# Side-chain swaps in a minibinder for FtsK

The target was the DNA translocase FtsK from Acinetobacter.

Target sequence: MDISEEDYQKAIAVVRKCLSGSVSNLQRKLYWGYGRAASAIDRMQDEFIVSPMSASGRRDVYPEETHELWKELQAAKAQAVPEGYQLVKKPRPLVGNNNVDFSQAPEWAKFWLKDGYSKRCLWTNKRPKIDVDIGCFVFPYNYQALEAPDFGFDGDWSKSLTSRKAMIEAQEQKG

Starting binder: PTRAEFVAVMRSLIRTYAHPTISNADLVARQMATERGLEAAMAATPDRGSRDWYGFSGDRELIYMLRKLVRRARARE

Backbone model:
């Protein structure tokens, strides 16, 4: 259900004045039916004006700074560099750290990485995946790992993954 | 950190997303550190009905939103 901007601003004013995200309060204060009041509250949840409904059925009103941050994020989305530049698929060599010396590694080590969460550098026998929500590497069952030197790595942890095979291939191409 | 300090950090993260000065992975690392700080601040705020608690909670939800936007950009690399 679409709500006029005028009606939406009236609803925000009531929510802010009453510090209440209650649909029933909005209905009473504005003499609105349930559908219009619920739509306004749903939009306010989307815009970080009111919280999601808790397990107890309660919604709270976010501080005004939270809504201001949401607006800043929307503006940032509009200003972000367009994604069309990267449409052409390009192979990426798995050499995140050119300084890794696999001669120092156990024979079973196929990878070197620096984990962004734990800050540890590891030799591993299996290729991990990245959990972008936590910001760490996640390994399959029965992987082997051993603490490794950092080899002076100062880059992006999520691009640190370096394979033994790729290092050999990169050195052969140079020499 | 105070509520105001977290708001300042949130603004910096948002601006860096719009006008990148660091890699997307460095930006995600900063987002994760900020999220951990917000979780600690929420845990340290015993009144879950307080304005500060909801401010920290809202900032945490905004970080989730921002991280998804950055993750989508990285997936196209």
């Amino acid at each position: 259900m679409d709500i006029s901007e005028e009606d939406y601003q009236k609803a925000i004013a009531v929510v802010r004045k009453c510090l209440s995200g209650s649909v029933s309060n909005l209905q009473r204060k504005l003499y609105w039916g349930y559908g219009r009041a619920a739509s306004a509250i749903d939009r306010m949840q989307d815009e970080f004006i009111v919280s999601p409904m808790s397990a107890s059925g309660r919604r709270d009103v976010y501080p005004e700074e939270t809504h201001e941050l949401w607006k800043e994020l929307q503006a940032a989305k509009a200003q972000a560099v367009p994604e069309g530049y990267q449409l052409v698929k390009k192979p990426r060599p798995l050499v995140g750290n050119n300084n890794v010396d696999f001669s120092q590694a156990p024979e079973w080590a196929k990878f070197w990485l620096k984990d962004g969460y734990s800050k540890r550098c590891l030799w591993t026998n299996k290729r991990p995946k990245i959990d972008v929500d936590i910001g760490c590497f996640v390994f399959p069952y029965n992987y082997q790992a051993l603490e490794a030197p950092d080899f002076g790595f100062d880059g992006d942890w999520s691009k640190s993954l370096t394979s033994r095979k790729a290092m050999i291939e990169a050195q052969e191409q140079k020499g | 950190p105070t509520r105001a300090e977290f708001v300042a950090v949130m603004r910096s993260l948002i601006r860096t997303y719009a006008h990148p000065t660091i890699s997307n992975a460095d930006l995600v690392a900063r987002q994760m550190a900020t999220e951990r700080g917000l979780e600690a601040a929420m845990a340290a705020t015993p009144d879950r009905g307080s304005r500060d608690w909801y401010g920290f909670s809202g900032d945490r939800e905004l970080i989730y939103m921002l991280r998804k936007l950055v993750r989508r950009a990285r997936a196209r690399e």

All structures and effects on binding described here were computed predictions, not measurements.

## Round 1: Tyr54Trp + Leu62Tyr

Tyr54Trp + Leu62Tyr came out far behind the starting design in the prediction. On the binder's third helix, Tyr54 had hydrogen-bonded to target Asp60, while Leu62 nestled among target Phe48, Leu69 and Trp70. With both enlarged, the binder could not be placed reliably. Crowding of that hydrophobic patch was a plausible cause, though neither swap was tested alone.

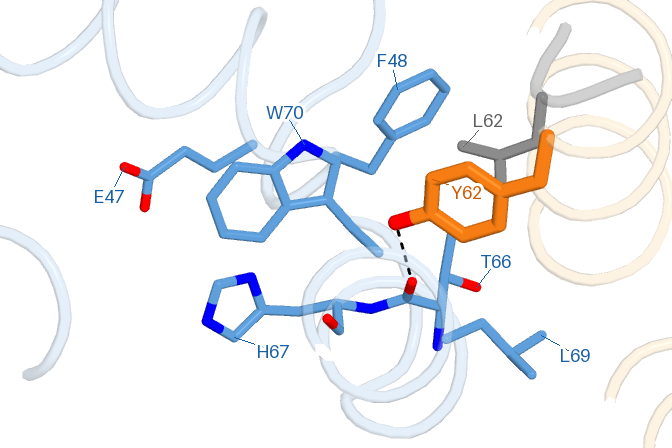
Leu62Tyr near target Phe48, Leu69 and Trp70, with the old side chain gray, the new one orange and target residues blue. Here and below, any dashes link polar atoms that lie close in one sampled model; a bond that most other predictions lack is treated as absent in the text.

## Round 2: Ser23Arg + Arg51Phe

The prediction put Ser23Arg + Arg51Phe far behind the baseline, still the starting design. Binder Ser23, in a loop, had no stable contact, but Arg51 in helix 3 had hydrogen-bonded to the target's Val61 backbone and leaned on its Pro63. Phenylalanine's side chain cannot donate that bond, which may explain why no convincing complex emerged.

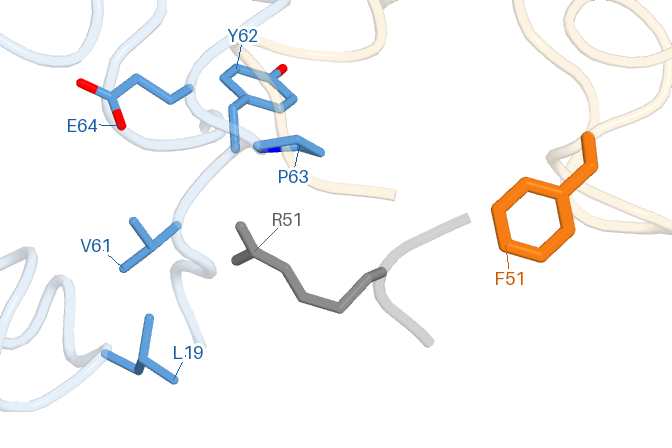
Arg51Phe, overlaid on the earlier pose beside target Val61, Tyr62 and Pro63.

## Round 3: Arg74Glu

On its own, Arg74Glu fell far behind in the prediction. Binder Arg74, near the end of helix 3, had no lasting partner on the target, yet reversing its charge left the binder's placement uncertain. The contacts did not explain this.

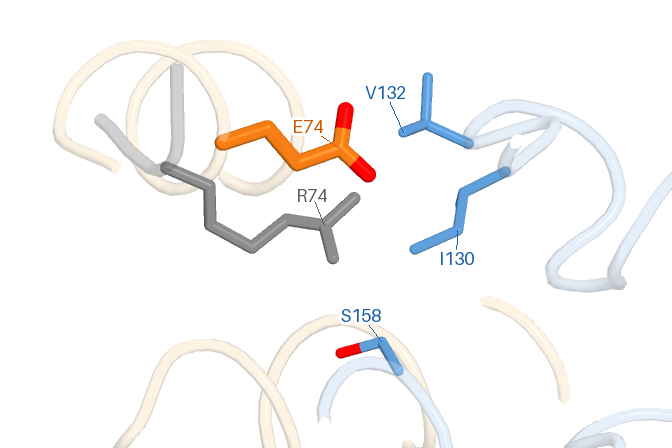
Arg74Glu, superimposed on the earlier pose with target Ile130, Val132 and Ser158.

## Round 4: Tyr17Ile + Tyr54His

Tyr17Ile + Tyr54His finished about level with the baseline and was not kept. In binder helix 1, Tyr17 had covered target Ala76, Lys77 and Ala80, whereas isoleucine only grazed target Leu73 and Ala80. Binder His54 stayed against target Asp60 without the hydrogen bond. As the binder shifted, its Arg11 reached target Leu69 and its Arg51 hydrogen-bonded to the target's Tyr62 backbone, perhaps offsetting the losses.

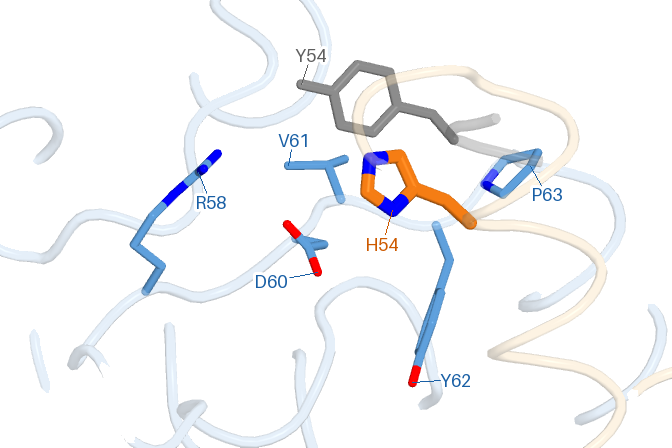
Tyr54His beside target Asp60, Val61 and Tyr62.

## Round 5: Ala18Glu + Leu66Arg

With Ala18Glu + Leu66Arg, the design trailed far behind in the prediction. Binder Ala18 had rested on target Ala76, and binder Leu66 had brushed target Leu73. Both swaps brought long, charged side chains to a nonpolar surface, a possible reason the variant had no well-defined placement.

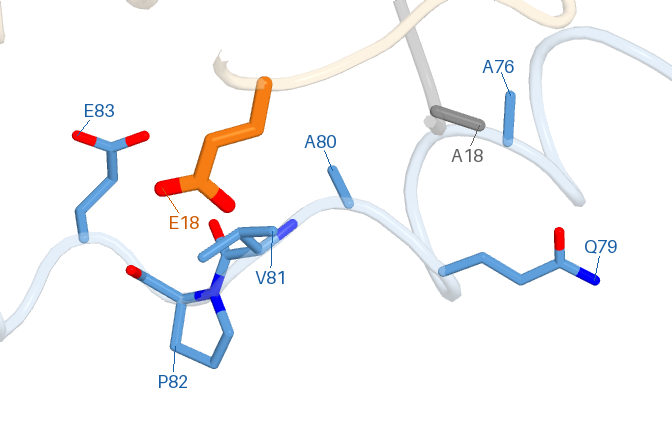
Ala18Glu, laid over the earlier pose near target Ala76, Gln79 and Ala80.

## Round 6: Arg11Tyr + Arg51Val

Arg11Tyr + Arg51Val landed far behind the baseline. Binder Arg11 had formed a salt bridge with target Glu72, and binder Arg51 a hydrogen bond to the target's Val61 backbone. Neither replacement could supply the same interaction, and no dependable pose was found. Losing two positive charges probably suited this acidic stretch of FtsK poorly.

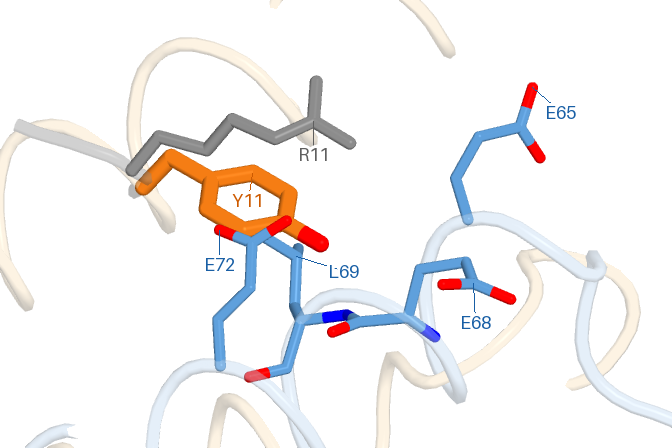
Arg11Tyr, overlaid on the earlier pose with target Glu68, Leu69 and Glu72.

## Round 7: Tyr17Leu + Met32Leu

The pair Tyr17Leu + Met32Leu came out behind in the prediction. Binder Tyr17 had spanned target Ala76, Lys77 and Ala80, and Met32 in binder helix 2 had touched target Ile134. In the shifted pose, neither leucine held a contact. Leucine may have lacked the reach at either site or both.

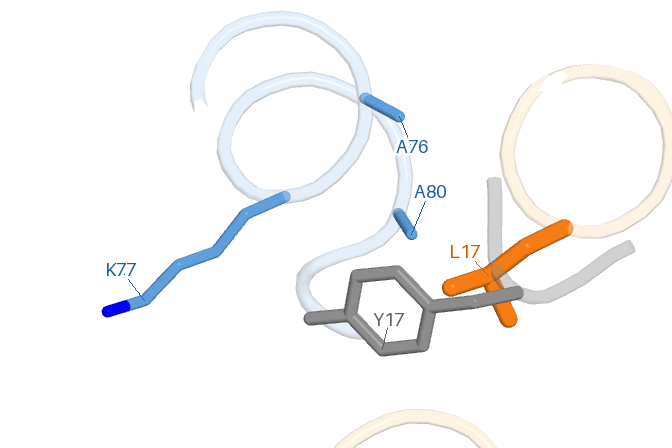
Tyr17Leu with target Ala76, Lys77 and Ala80.

## Round 8: Asp26Asn + Glu35Asp

Asp26Asn + Glu35Asp dropped far behind the baseline. Neither of these residues in binder helix 2 had consistently touched the target. One swap removed a charge and the other shortened a side chain, but the contacts offered no reason why the predicted complex became unreliable.

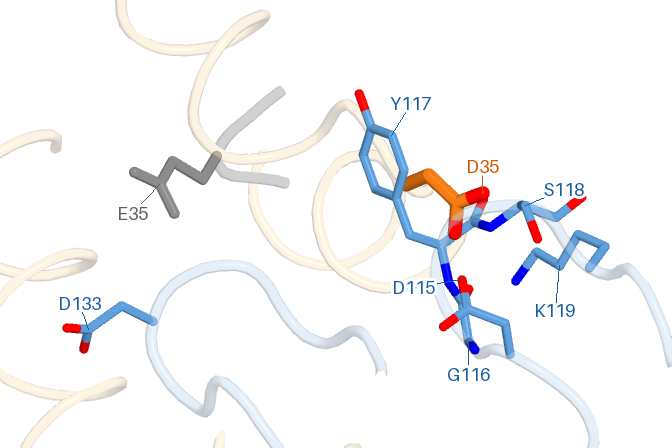
Glu35Asp, superimposed on the earlier pose near target Tyr117, Ser118 and Lys119.

## Round 9: Asp59Met

Asp59Met came out ahead in the prediction and became the baseline. In binder helix 3, Asp59 had only skimmed target Thr66 and Leu69, while methionine settled against that leucine. A flexible, nonpolar side chain probably suited this hydrophobic spot better than a short, charged one. The binder also moved, and its Arg3 traded a hydrogen bond to target Thr66 for contact with target Pro63 and a salt bridge to target Glu65.

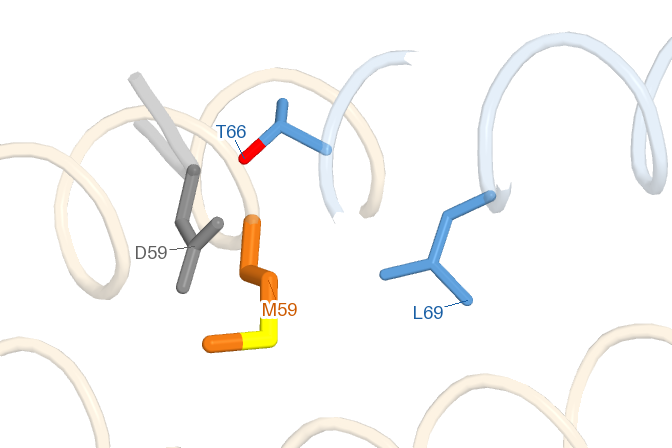
Asp59Met next to target Thr66 and Leu69.

## Round 10: Met59Glu + Met65Leu

Against the new baseline, Met59Glu + Met65Leu fell behind. Binder Glu59 still reached target Leu69 but carried a charge to it. Binder Met65 had bridged target Phe48 and Leu73, and the shorter leucine kept only the former. The binder's Arg3 also lost its salt bridge as the pose changed. Any of these could have contributed.

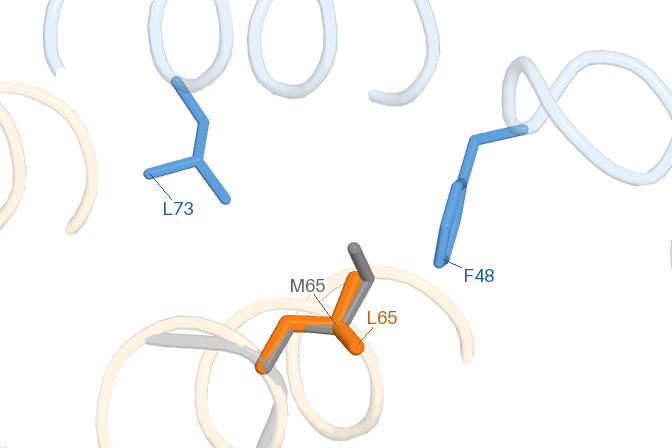
Met65Leu with target Phe48 and Leu73, the old binder overlaid on the new pose.

## Round 11: Arg36Lys + Gly55Thr

The prediction placed Arg36Lys + Gly55Thr far behind. Binder position 36 had no stable contact in either the baseline or the variant. Binder Gly55 had lain just within reach of target Pro63 and Thr66, and threonine pressed on that proline in a shifted pose. The added bulk may have hindered a close approach by helix 3.

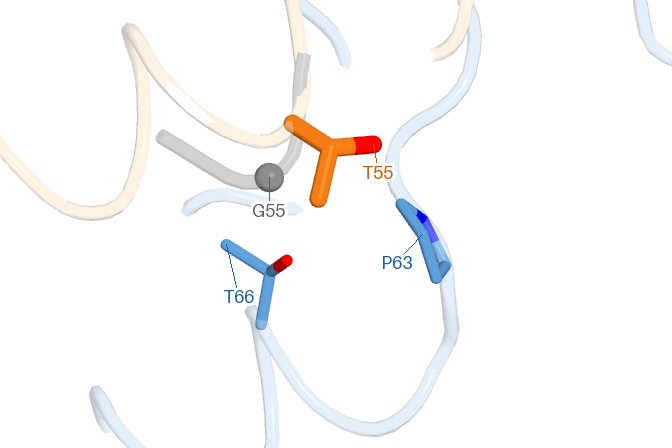
Gly55Thr beside target Pro63 and Thr66.

## Round 12: Arg60Leu

Arg60Leu ran roughly even in the prediction, so the baseline stood. Although the pose moved, neither side chain at this site in binder helix 3 engaged the target steadily, suggesting that its charge mattered little.

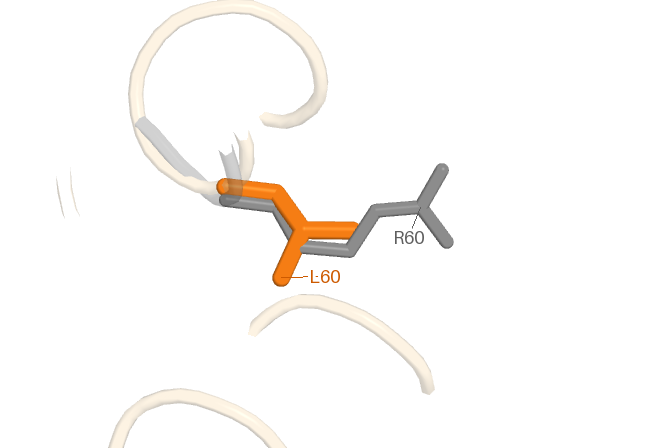
Arg60Leu, with the old binder overlaid on the new pose and no target residue close enough to draw.

## Round 13: Ile14Arg + Ala75Asp

Ile14Arg + Ala75Asp ended up behind the baseline. Binder Ile14 had sat against target Leu73, while arginine instead met target Ala76 and formed a salt bridge with target Glu72. Meanwhile, binder Arg11 lost its packing against that glutamate, and binder Tyr17 and Ala18 came away from target Ala76. Binder position 75 stayed out of contact. The new salt bridge apparently could not make up for the disturbed packing along helix 1.

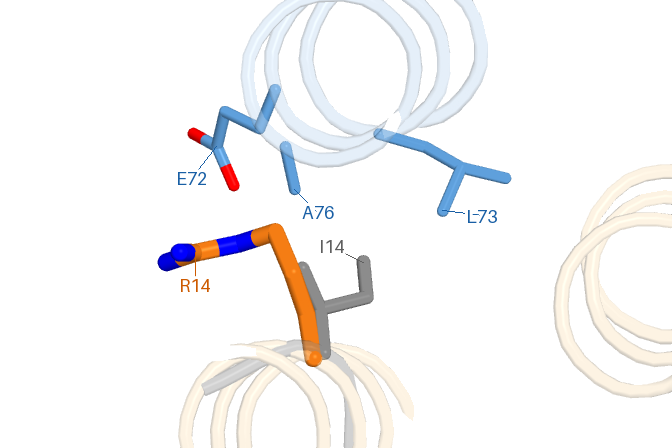
Ile14Arg with target Glu72, Leu73 and Ala76, the old binder superimposed on the new pose.

## Round 14: Tyr54Ile + Ile63Ala

Tyr54Ile + Ile63Ala pulled ahead in the prediction, and both swaps were carried forward. Binder Ile54 gave up the hydrogen bond to target Asp60 but lay against both that residue and target Tyr62. Binder position 63 had no stable contact before or after. In the adjusted pose, binder Ile14 gained target Leu69 and binder Leu62 gained target Thr66. Closer packing was a likely reason, though neither swap could be credited alone.

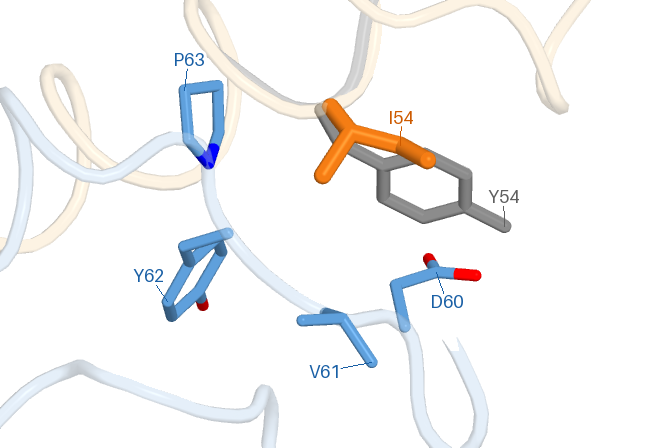
Tyr54Ile near target Asp60 and Tyr62, with the old binder laid over the new pose.

## Round 15: Asp26Leu

Asp26Leu left the design far behind the updated baseline. Binder Asp26 had no regular target partner, so contacts did not account for the loss of a reliable pose. Both replacements tried here removed a negative charge, hinting at a role in the binder's own fold or overall electrostatics.

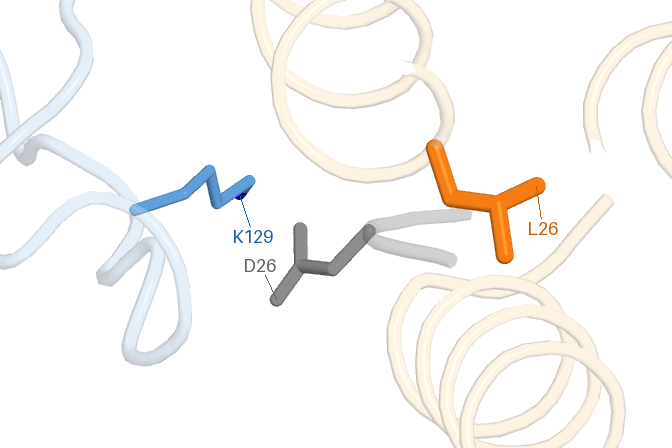
Asp26Leu, overlaid on the earlier pose with target Lys129.

## Round 16: Ile54Phe + Leu62Ile

In the prediction, Ile54Phe + Leu62Ile came out behind. Binder Phe54 kept target Asp60 but lost target Tyr62. Binder Ile62 retained all of leucine's partners, while binder Ile14 slipped off target Leu69. Both swaps preserved hydrophobicity, so side-chain shape probably made the difference.

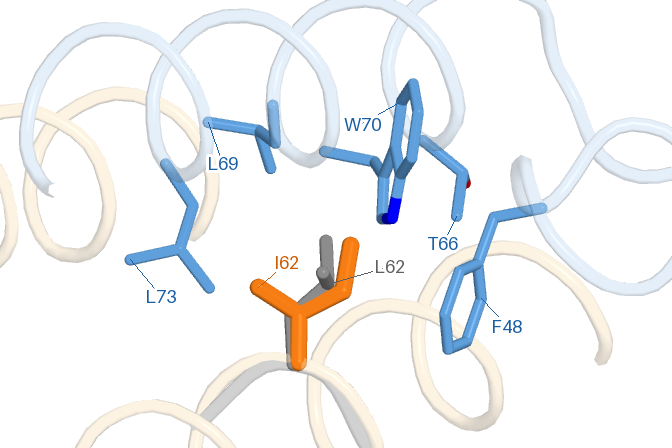
Leu62Ile among target Phe48, Thr66, Leu69 and Trp70, with the old binder overlaid on the new pose.

## The resulting design

The best design carried Asp59Met + Tyr54Ile + Ile63Ala and came out far ahead of the start, with a confidently predicted interface.

Final sequence: PTRAEFVAVMRSLIRTYAHPTISNADLVARQMATERGLEAAMAATPDRGSRDWIGFSGMRELAYMLRKLVRRARARE

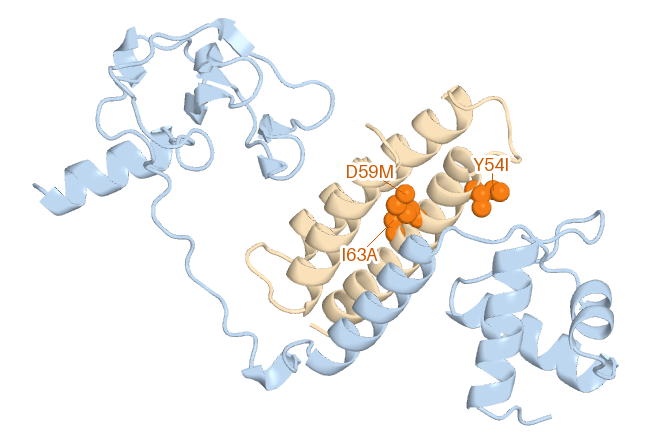
The whole final complex, with the target pale blue, the binder pale orange and the side chains changed from the start as orange spheres.

## What FtsK wants from a binder

The predictions favored a hydrophobic face, built from binder helices 1 and 3, over target Phe48, Leu69, Trp70 and Leu73. The binder supplied it with Val7, Met10, Ile14, Met59, Leu62, Met65 and its own Leu69. Among these, only Met59 was shown to help by a single swap. At one end, binder Tyr17 and the small Ala18 covered the area around target Ala76. At the other, binder Ile54 fitted against target Asp60 and Tyr62 without needing a hydrogen bond.

Around that core, the favored binder used arginines: Arg3 for target Glu65, Arg11 for target Glu72 and Arg51 for the target's Val61 backbone.

The predictions disfavored designs with charges at binder positions 14, 18, 59 or 66, extra bulk at 55 or 62, or no arginine at 11 or 51, although most of that evidence came from paired swaps. They also favored keeping binder Asp26 and Arg74, where single swaps fell far behind even though neither residue had a steady contact to lose.